The starting design was a nanobody modelled against an acyl-CoA thioesterase, with CDR2 on a helical part of the target, CDR3 across neighbouring strand and loop residues, and the framework also joining the interface.

Target sequence: MTYTTQRKVRFEHCDPAGIVFYPRYFEMINATVEDWFEEVVQSGFNQLVASGRSVPTVAIETQFHAPSRLGENLAFHLVPLHAGRTSLKLEITATSKEQNRLTCQVTVVLIDLTTGRPLPWPETMRQHFSRNDT

Starting nanobody: EVQLVESGGGLVQPGRSLTLSCAASGFTVSGAMMGWYRQAPGKQRELVALIWGRRTADADSVKGRFTISRDNAKNSIYLQMNSLRPEDTALYYCAKGEFIISGSDTGMRFYWGQGTQVTVSS

Folding the sequences together gives this model.
């Protein structure tokens, strides 16, 4: 159940030496999570808000393993690690040329935008959170 | 101190339009999650539209008819309400949402304005 998407390192991502400036990775990581919810969970962020729900990020833990350079294509891999009643931990890794560039764990929580309280994941979403490969 | 002051409510005929305004103080709207909520008599308060960063979203019940917007220079948000229907009659609230991440107490705190009444009636 690994979700993979490709993202090109562009000038806007880089410091003057052509190396990715670390905050720019988090933009790419967030885009990967957003795309996964839309394409796999079939509940994209605009659809969630339209039904009165949100999935804010509540924790991010990242290790950077090697630099990435202008012009590289990064493969971002997403795997669900753990689904709690209202929370979901995702692992995102970025690779290029078969080398791991970062490992990131993102925790999101399903929130009811009317009450502000966490919600249990509905079964229509939970069915997509199972890990089939380890 | 966070303060939100709504205005622009009133009595209108079905099919007409209104624009609601919310002036904020004590924080900058551009950095906040802001929304419009409404509460009809005897019903629970419900989300109408939300704006955060460069994103907006609106509830299915008002999709295509209501538009939320933000004016950072005036520190204000707006709700443009078109094609009003009697079921849109409610007290409309401006809200600021704030995520709280404190151990097991993850959720949102809301700050509310006093509300502005919108009545859609022949």

Residues are numbered sequentially along each chain, without an antibody scheme. In CDR2, L50, W52 and A57 gathered around target V49, and R55 formed a salt bridge with target E34. In CDR3, F99, I101 and T106 lay against target P56, V58 and V109, respectively, while M108 rested on target I111 and G116 and shared a backbone hydrogen bond with the latter. From the framework, L47 met target V49 and L113, Y37 hydrogen-bonded to the backbone of target L113, and D60 made a backbone hydrogen bond with target A50.

All structures and binding changes here were computed, and none was measured. Each variant was built from, and compared with, the best design so far, called the baseline.

With F110G introduced, the predicted verdict was impaired binding. Binder F110 had only brushed the target loop from L113 to G116, yet the glycine variant could not be placed reliably. The ring may have shielded that loop, or glycine may have made CDR3 too flexible.

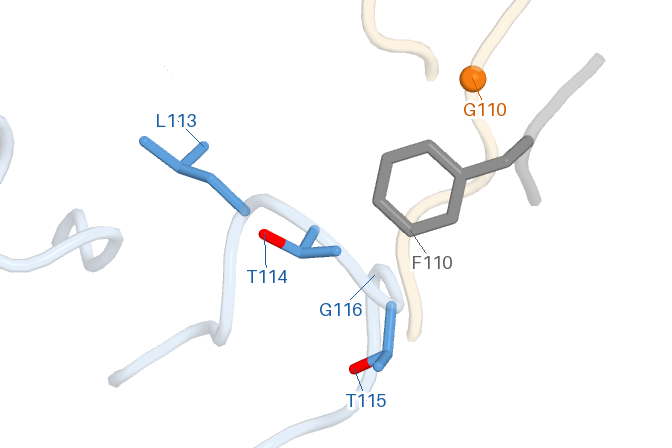
F110G beside target L113, T114, T115 and G116, with the old side chain in gray, the new residue in orange and the target's residues in blue. Throughout, dashed lines are the polar contacts of just the one model drawn; the text counts only contacts that most of the models share.

M108H was predicted to hurt binding. Methionine had lain against target I111 and G116 while its backbone bonded to G116, and histidine left the complex uncertain. A rigid, polar ring probably suited this hydrophobic spot less well than a flexible, nonpolar chain.

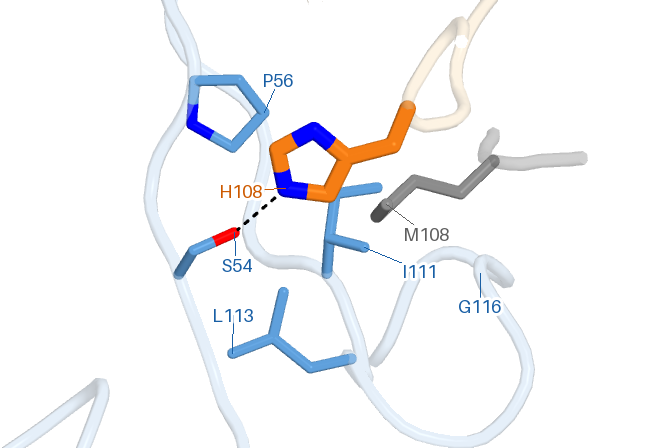
M108H with target S54, P56, I111, L113 and G116.

For L50Y+D58S+G107N, modelled binding deteriorated against the baseline. Binder L50 had sat on target V49, D58 had grazed target A50, and G107 had skimmed target I111, G116 and P118. No dependable pose emerged. Tyrosine might have crowded target V49, but its effect could not be separated from the others.

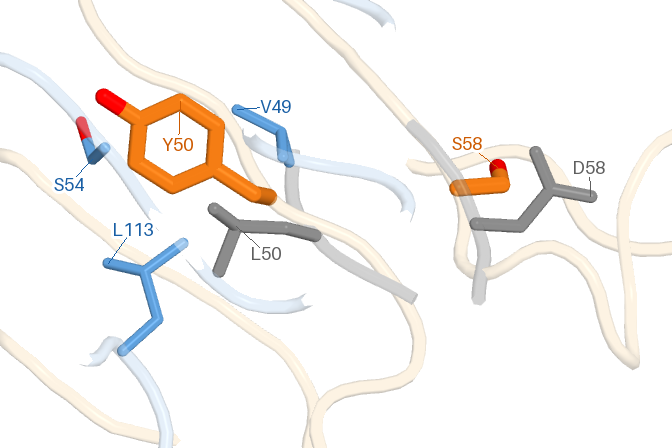
L50Y and D58S with target V49, S54 and L113.

When A59D+M108I was applied, binding was expected to persist about unchanged, and neither mutation was kept. Isoleucine preserved methionine's contacts with target I111 and G116, including the backbone hydrogen bond, while D59 only grazed target V49 and A50. Set beside the histidine result, this suggested that binder position 108 could accept another aliphatic side chain.

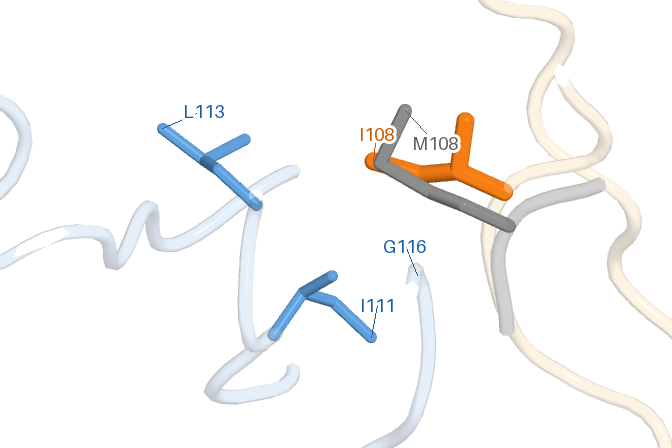
M108I with target I111, L113 and G116.

Predicted affinity increased following F99Y, which entered the baseline. The ring stayed against target P56, and the added hydroxyl formed a hydrogen bond with target S54. The gain probably came from reaching a polar partner without giving up the favorable fit of an aromatic face against proline.

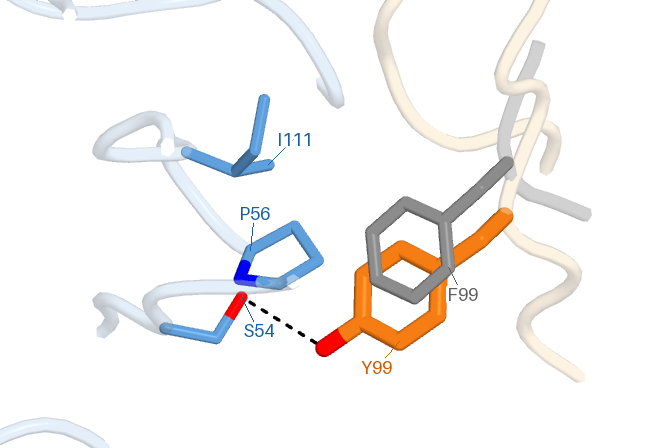
F99Y with target S54, P56 and I111.

The computed verdict on A59F+G107L+M108N was a large impairment. In the baseline, A59 and G107 had made only glancing contacts, whereas M108 now lay against target L113 and G116. The variant had no trustworthy pose. Putting a short, polar asparagine at that hydrophobic contact was a plausible cause, though added bulk at the other positions could also have mattered.

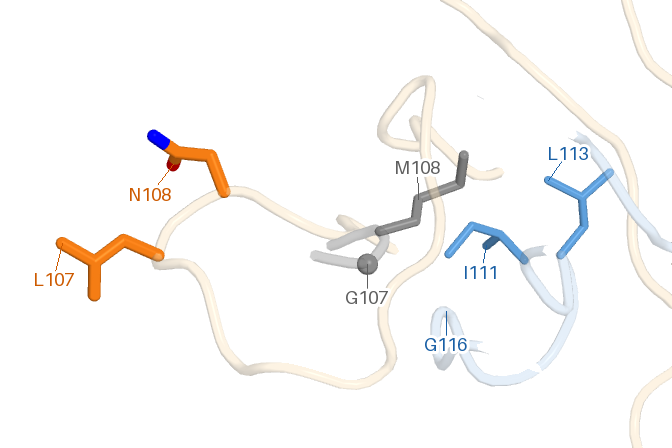
M108N and G107L laid onto the earlier design's pose, with target I111, L113 and G116.

Y99K+G107E+F110Y hurt predicted binding severely, and the nanobody could not be placed with confidence. Lysine removed the ring and hydroxyl that had engaged target P56 and S54. Glutamate put a charge where glycine had skimmed target I111, and tyrosine altered a ring that by then rested on target L113 and G116. Any of these could have contributed.

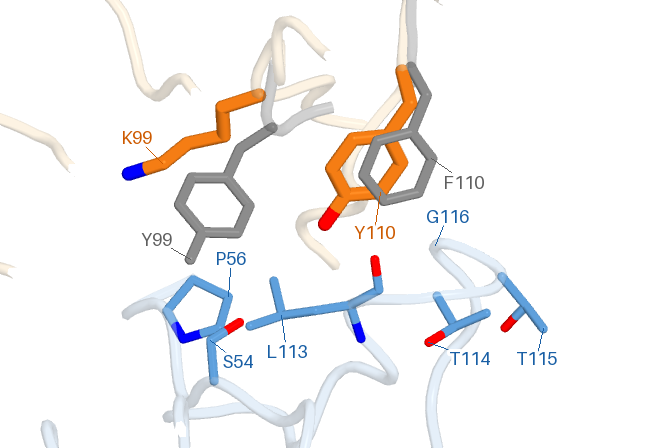
F110Y and Y99K laid onto the earlier design's pose, with target S54, P56, L113, T114, T115 and G116.

With F110H, modelled binding improved over the baseline, and the mutation was carried forward. Phenylalanine had leaned on target L113 and G116, whereas histidine hydrogen-bonded to the L113 backbone and lay against target T114. Binder Y37 also gained contact with target T114, while binder L47 lost target V49. A smaller, polar ring seemed to suit this loop, whose backbone offered a bond that phenylalanine could not make.

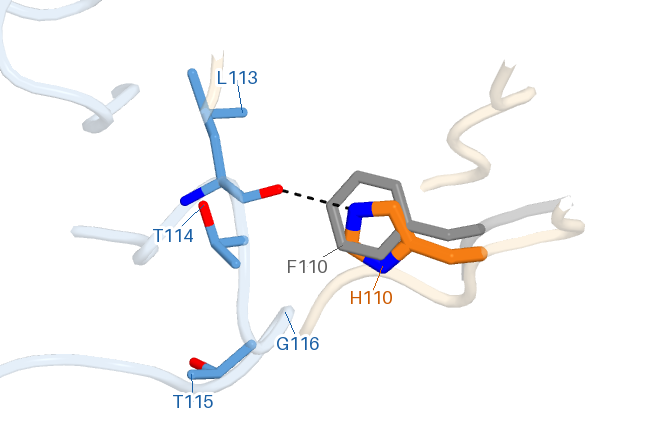
F110H with target L113, T114, T115 and G116.

When R55K+G107I was applied, binding was expected to weaken greatly, and no reliable complex resulted. Binder R55 had formed the salt bridge with target E34. Lysine kept the charge but lacked arginine's reach and broad hydrogen-bonding group. Alternatively, a branched isoleucine may have fitted poorly near target I111 and G116, where glycine had needed little room.

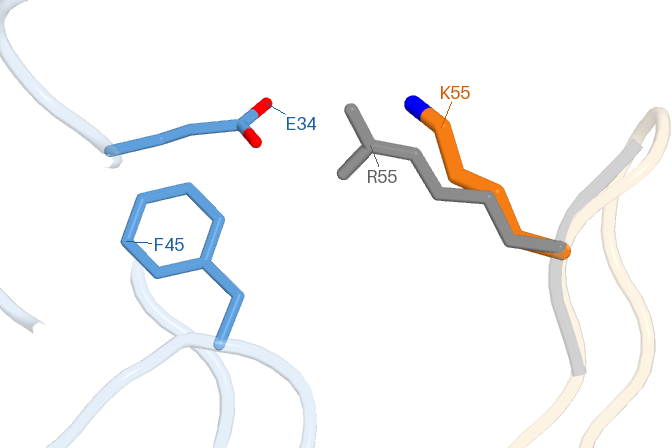
R55K laid onto the earlier design's pose, with target E34 and F45.

Computed affinity decreased following T56L+A57F+D58Y. Binder position 56 lost its faint contact with target N46, F57 pressed on target N46 as well as V49, and position 58 still only grazed target A50. The contacts did not explain the decline, but the broader reach of the phenylalanine brought no net benefit in this combination.

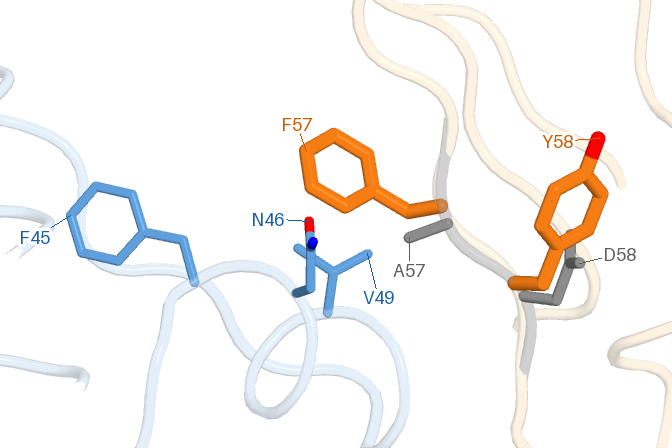
A57F and D58Y with target F45, N46 and V49.

With T106F+G107M introduced, the predicted verdict was improvement, and both joined the baseline. Threonine had met target V58 and V109, whereas phenylalanine covered target P56 and V58. Methionine lightly touched target I111, G116 and R117. Elsewhere, binder Y99 gained contact with target I111 and binder I101 lost target V58. The aromatic ring plausibly filled this hydrophobic patch better, although neither mutation was tested alone.

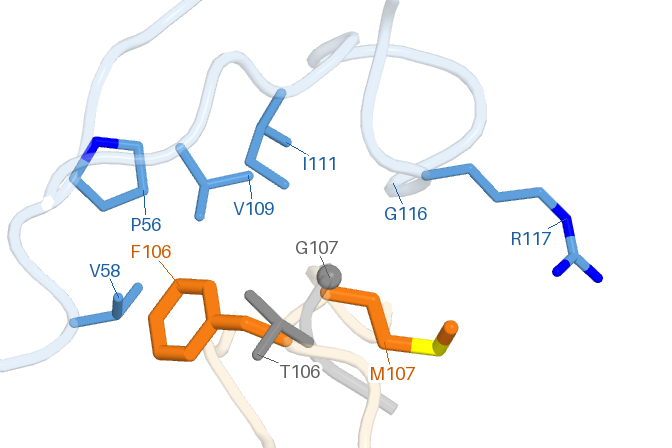
T106F and G107M with target P56, V58, V109, I111, G116 and R117.

D58S made no appreciable difference to predicted binding and was not retained. Serine, like aspartate, made only marginal contact with target A50, suggesting that the binder's negative charge here contributed little.

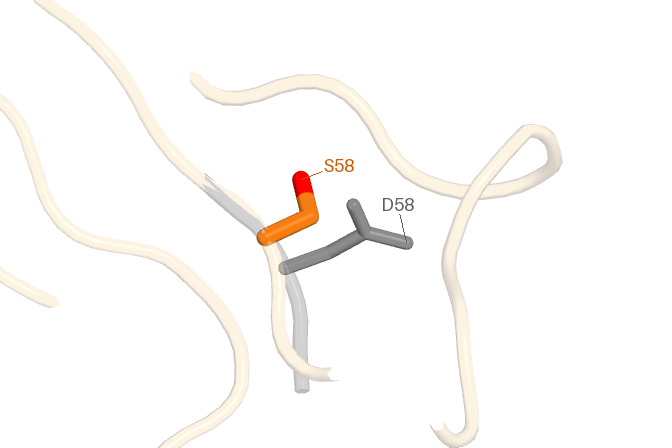
D58S, with no target residue close enough to be drawn.

For T56W+A57G+I101F, modelled binding improved, and the variant became the baseline. The new residues all made light contacts: W56 with target F45 and N46, G57 with those and target V49, and F101 with target V58. Alanine's firmer contact with target V49 was gone. Meanwhile, binder R55 replaced W52 against target F45, and binder F106 reached target I111. The benefit may have come from the loops settling differently, with no single mutation clearly responsible.

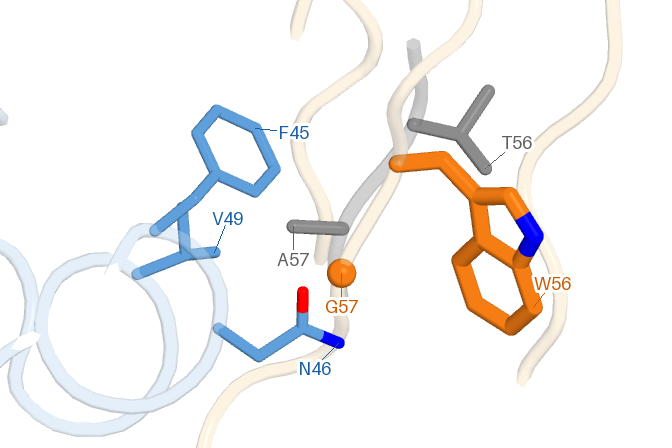
A57G and T56W with target F45, N46 and V49.

When Y99I+M108N was applied, binding was expected to weaken sharply, and the pose became uncertain. Binder Y99 had bonded to target S54 and rested on target P56 and I111, while M108 had lain along target L113 and G116. Isoleucine offered neither ring nor hydroxyl, and asparagine little nonpolar surface, so both CDR3 anchors were probably compromised.

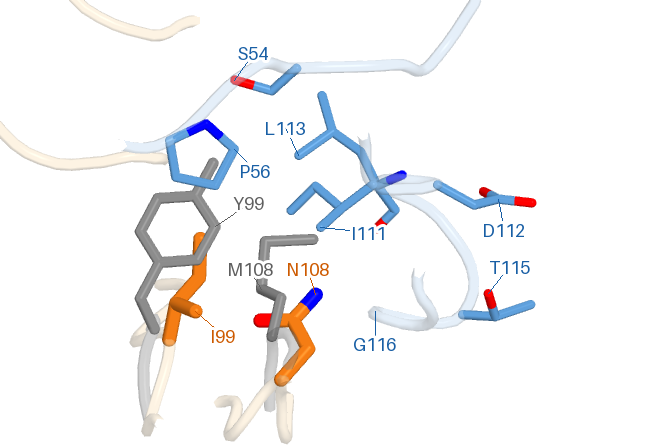
M108N and Y99I with target S54, P56, I111, D112, L113, T115 and G116.

Predicted affinity fell below the baseline following G57A+D58K+A59K. Alanine sat more firmly on target F45 and V49 than glycine had, and the lysines merely grazed target A50. Binder D60, however, lost both its backbone hydrogen bond and its packing with target A50. The mutations may have shifted this stretch of backbone, at the expense of an unchanged neighbour.

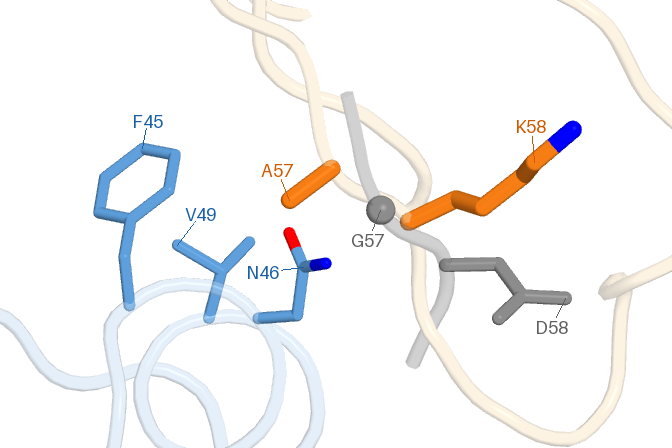
G57A and D58K with target F45, N46 and V49.

The computed verdict on L50V was essentially no change, so leucine stayed. Valine still reached target V49, suggesting that a smaller aliphatic side chain was enough for this hydrophobic contact.

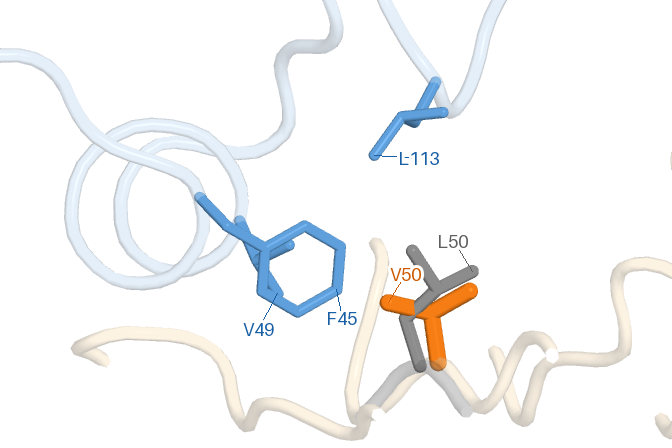
L50V with target F45, V49 and L113.

G57Y+D58L+F101P was predicted to hurt binding badly. Binder G57 and D58 had lightly touched the helical surface around target V49, and F101 had brushed target V58. The variant gave no dependable pose. Tyrosine may have crowded the helix, or proline may have distorted CDR3, but the causes could not be separated.

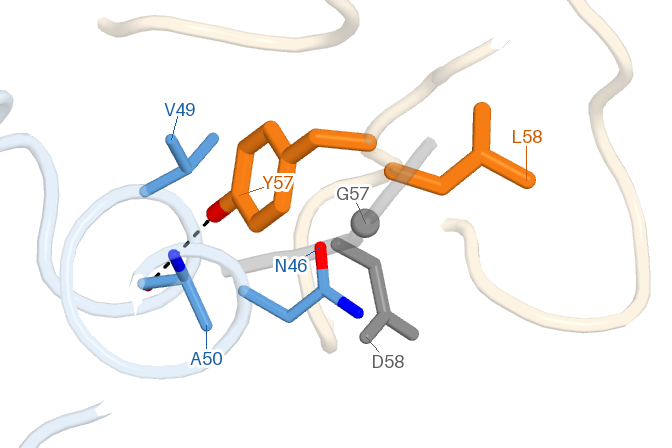
G57Y and D58L with target N46, V49 and A50.

The best design overall carried T56W+A57G+F99Y+I101F+T106F+G107M+F110H. Its interface was modelled with confidence, and its predicted binding was far better than that of the starting nanobody.

Best design: EVQLVESGGGLVQPGRSLTLSCAASGFTVSGAMMGWYRQAPGKQRELVALIWGRRWGDADSVKGRFTISRDNAKNSIYLQMNSLRPEDTALYYCAKGEYIFSGSDFMMRHYWGQGTQVTVSS

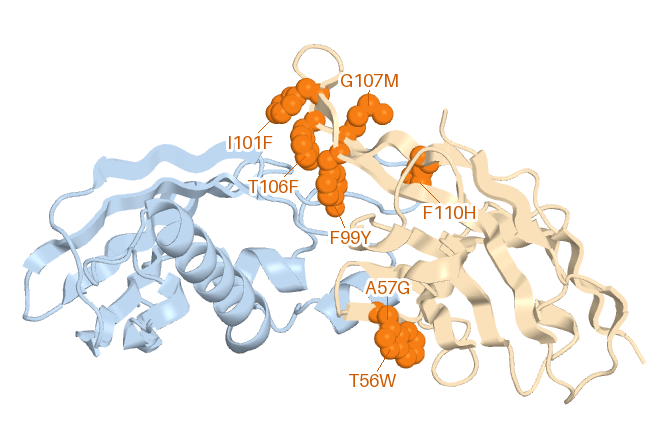
The whole final complex, with the target in pale blue, the binder in pale orange and the side chains that differ from the start as orange spheres.

Against this target, the predictions favored hydrophobic cover combined with well-placed hydrogen bonds. In CDR3, that meant tyrosine at 99 for target S54, P56 and I111, an aliphatic residue such as methionine or isoleucine at 108 beside target G116, and histidine at 110 for the backbone of target L113. Binder F106 and M107 were favored as a pair, and in the best design they lay on the target's P56, V58 and I111 patch and on target R117, respectively.

In CDR2, the predictions favored keeping arginine at 55 for target E34 and F45, leucine or valine at 50 for target V49, and glycine at 57 when accompanied by binder W56 and F101. Framework Y37 and L47 held target L113, and the backbone of binder D60 held target A50. The clearest things to avoid in the binder were histidine at 108 and glycine at 110. Combined mutations also argued, less directly, against asparagine at 108, losing the ring at 99, large aromatics at 50 or 57, and changes that pull D60 away from the target.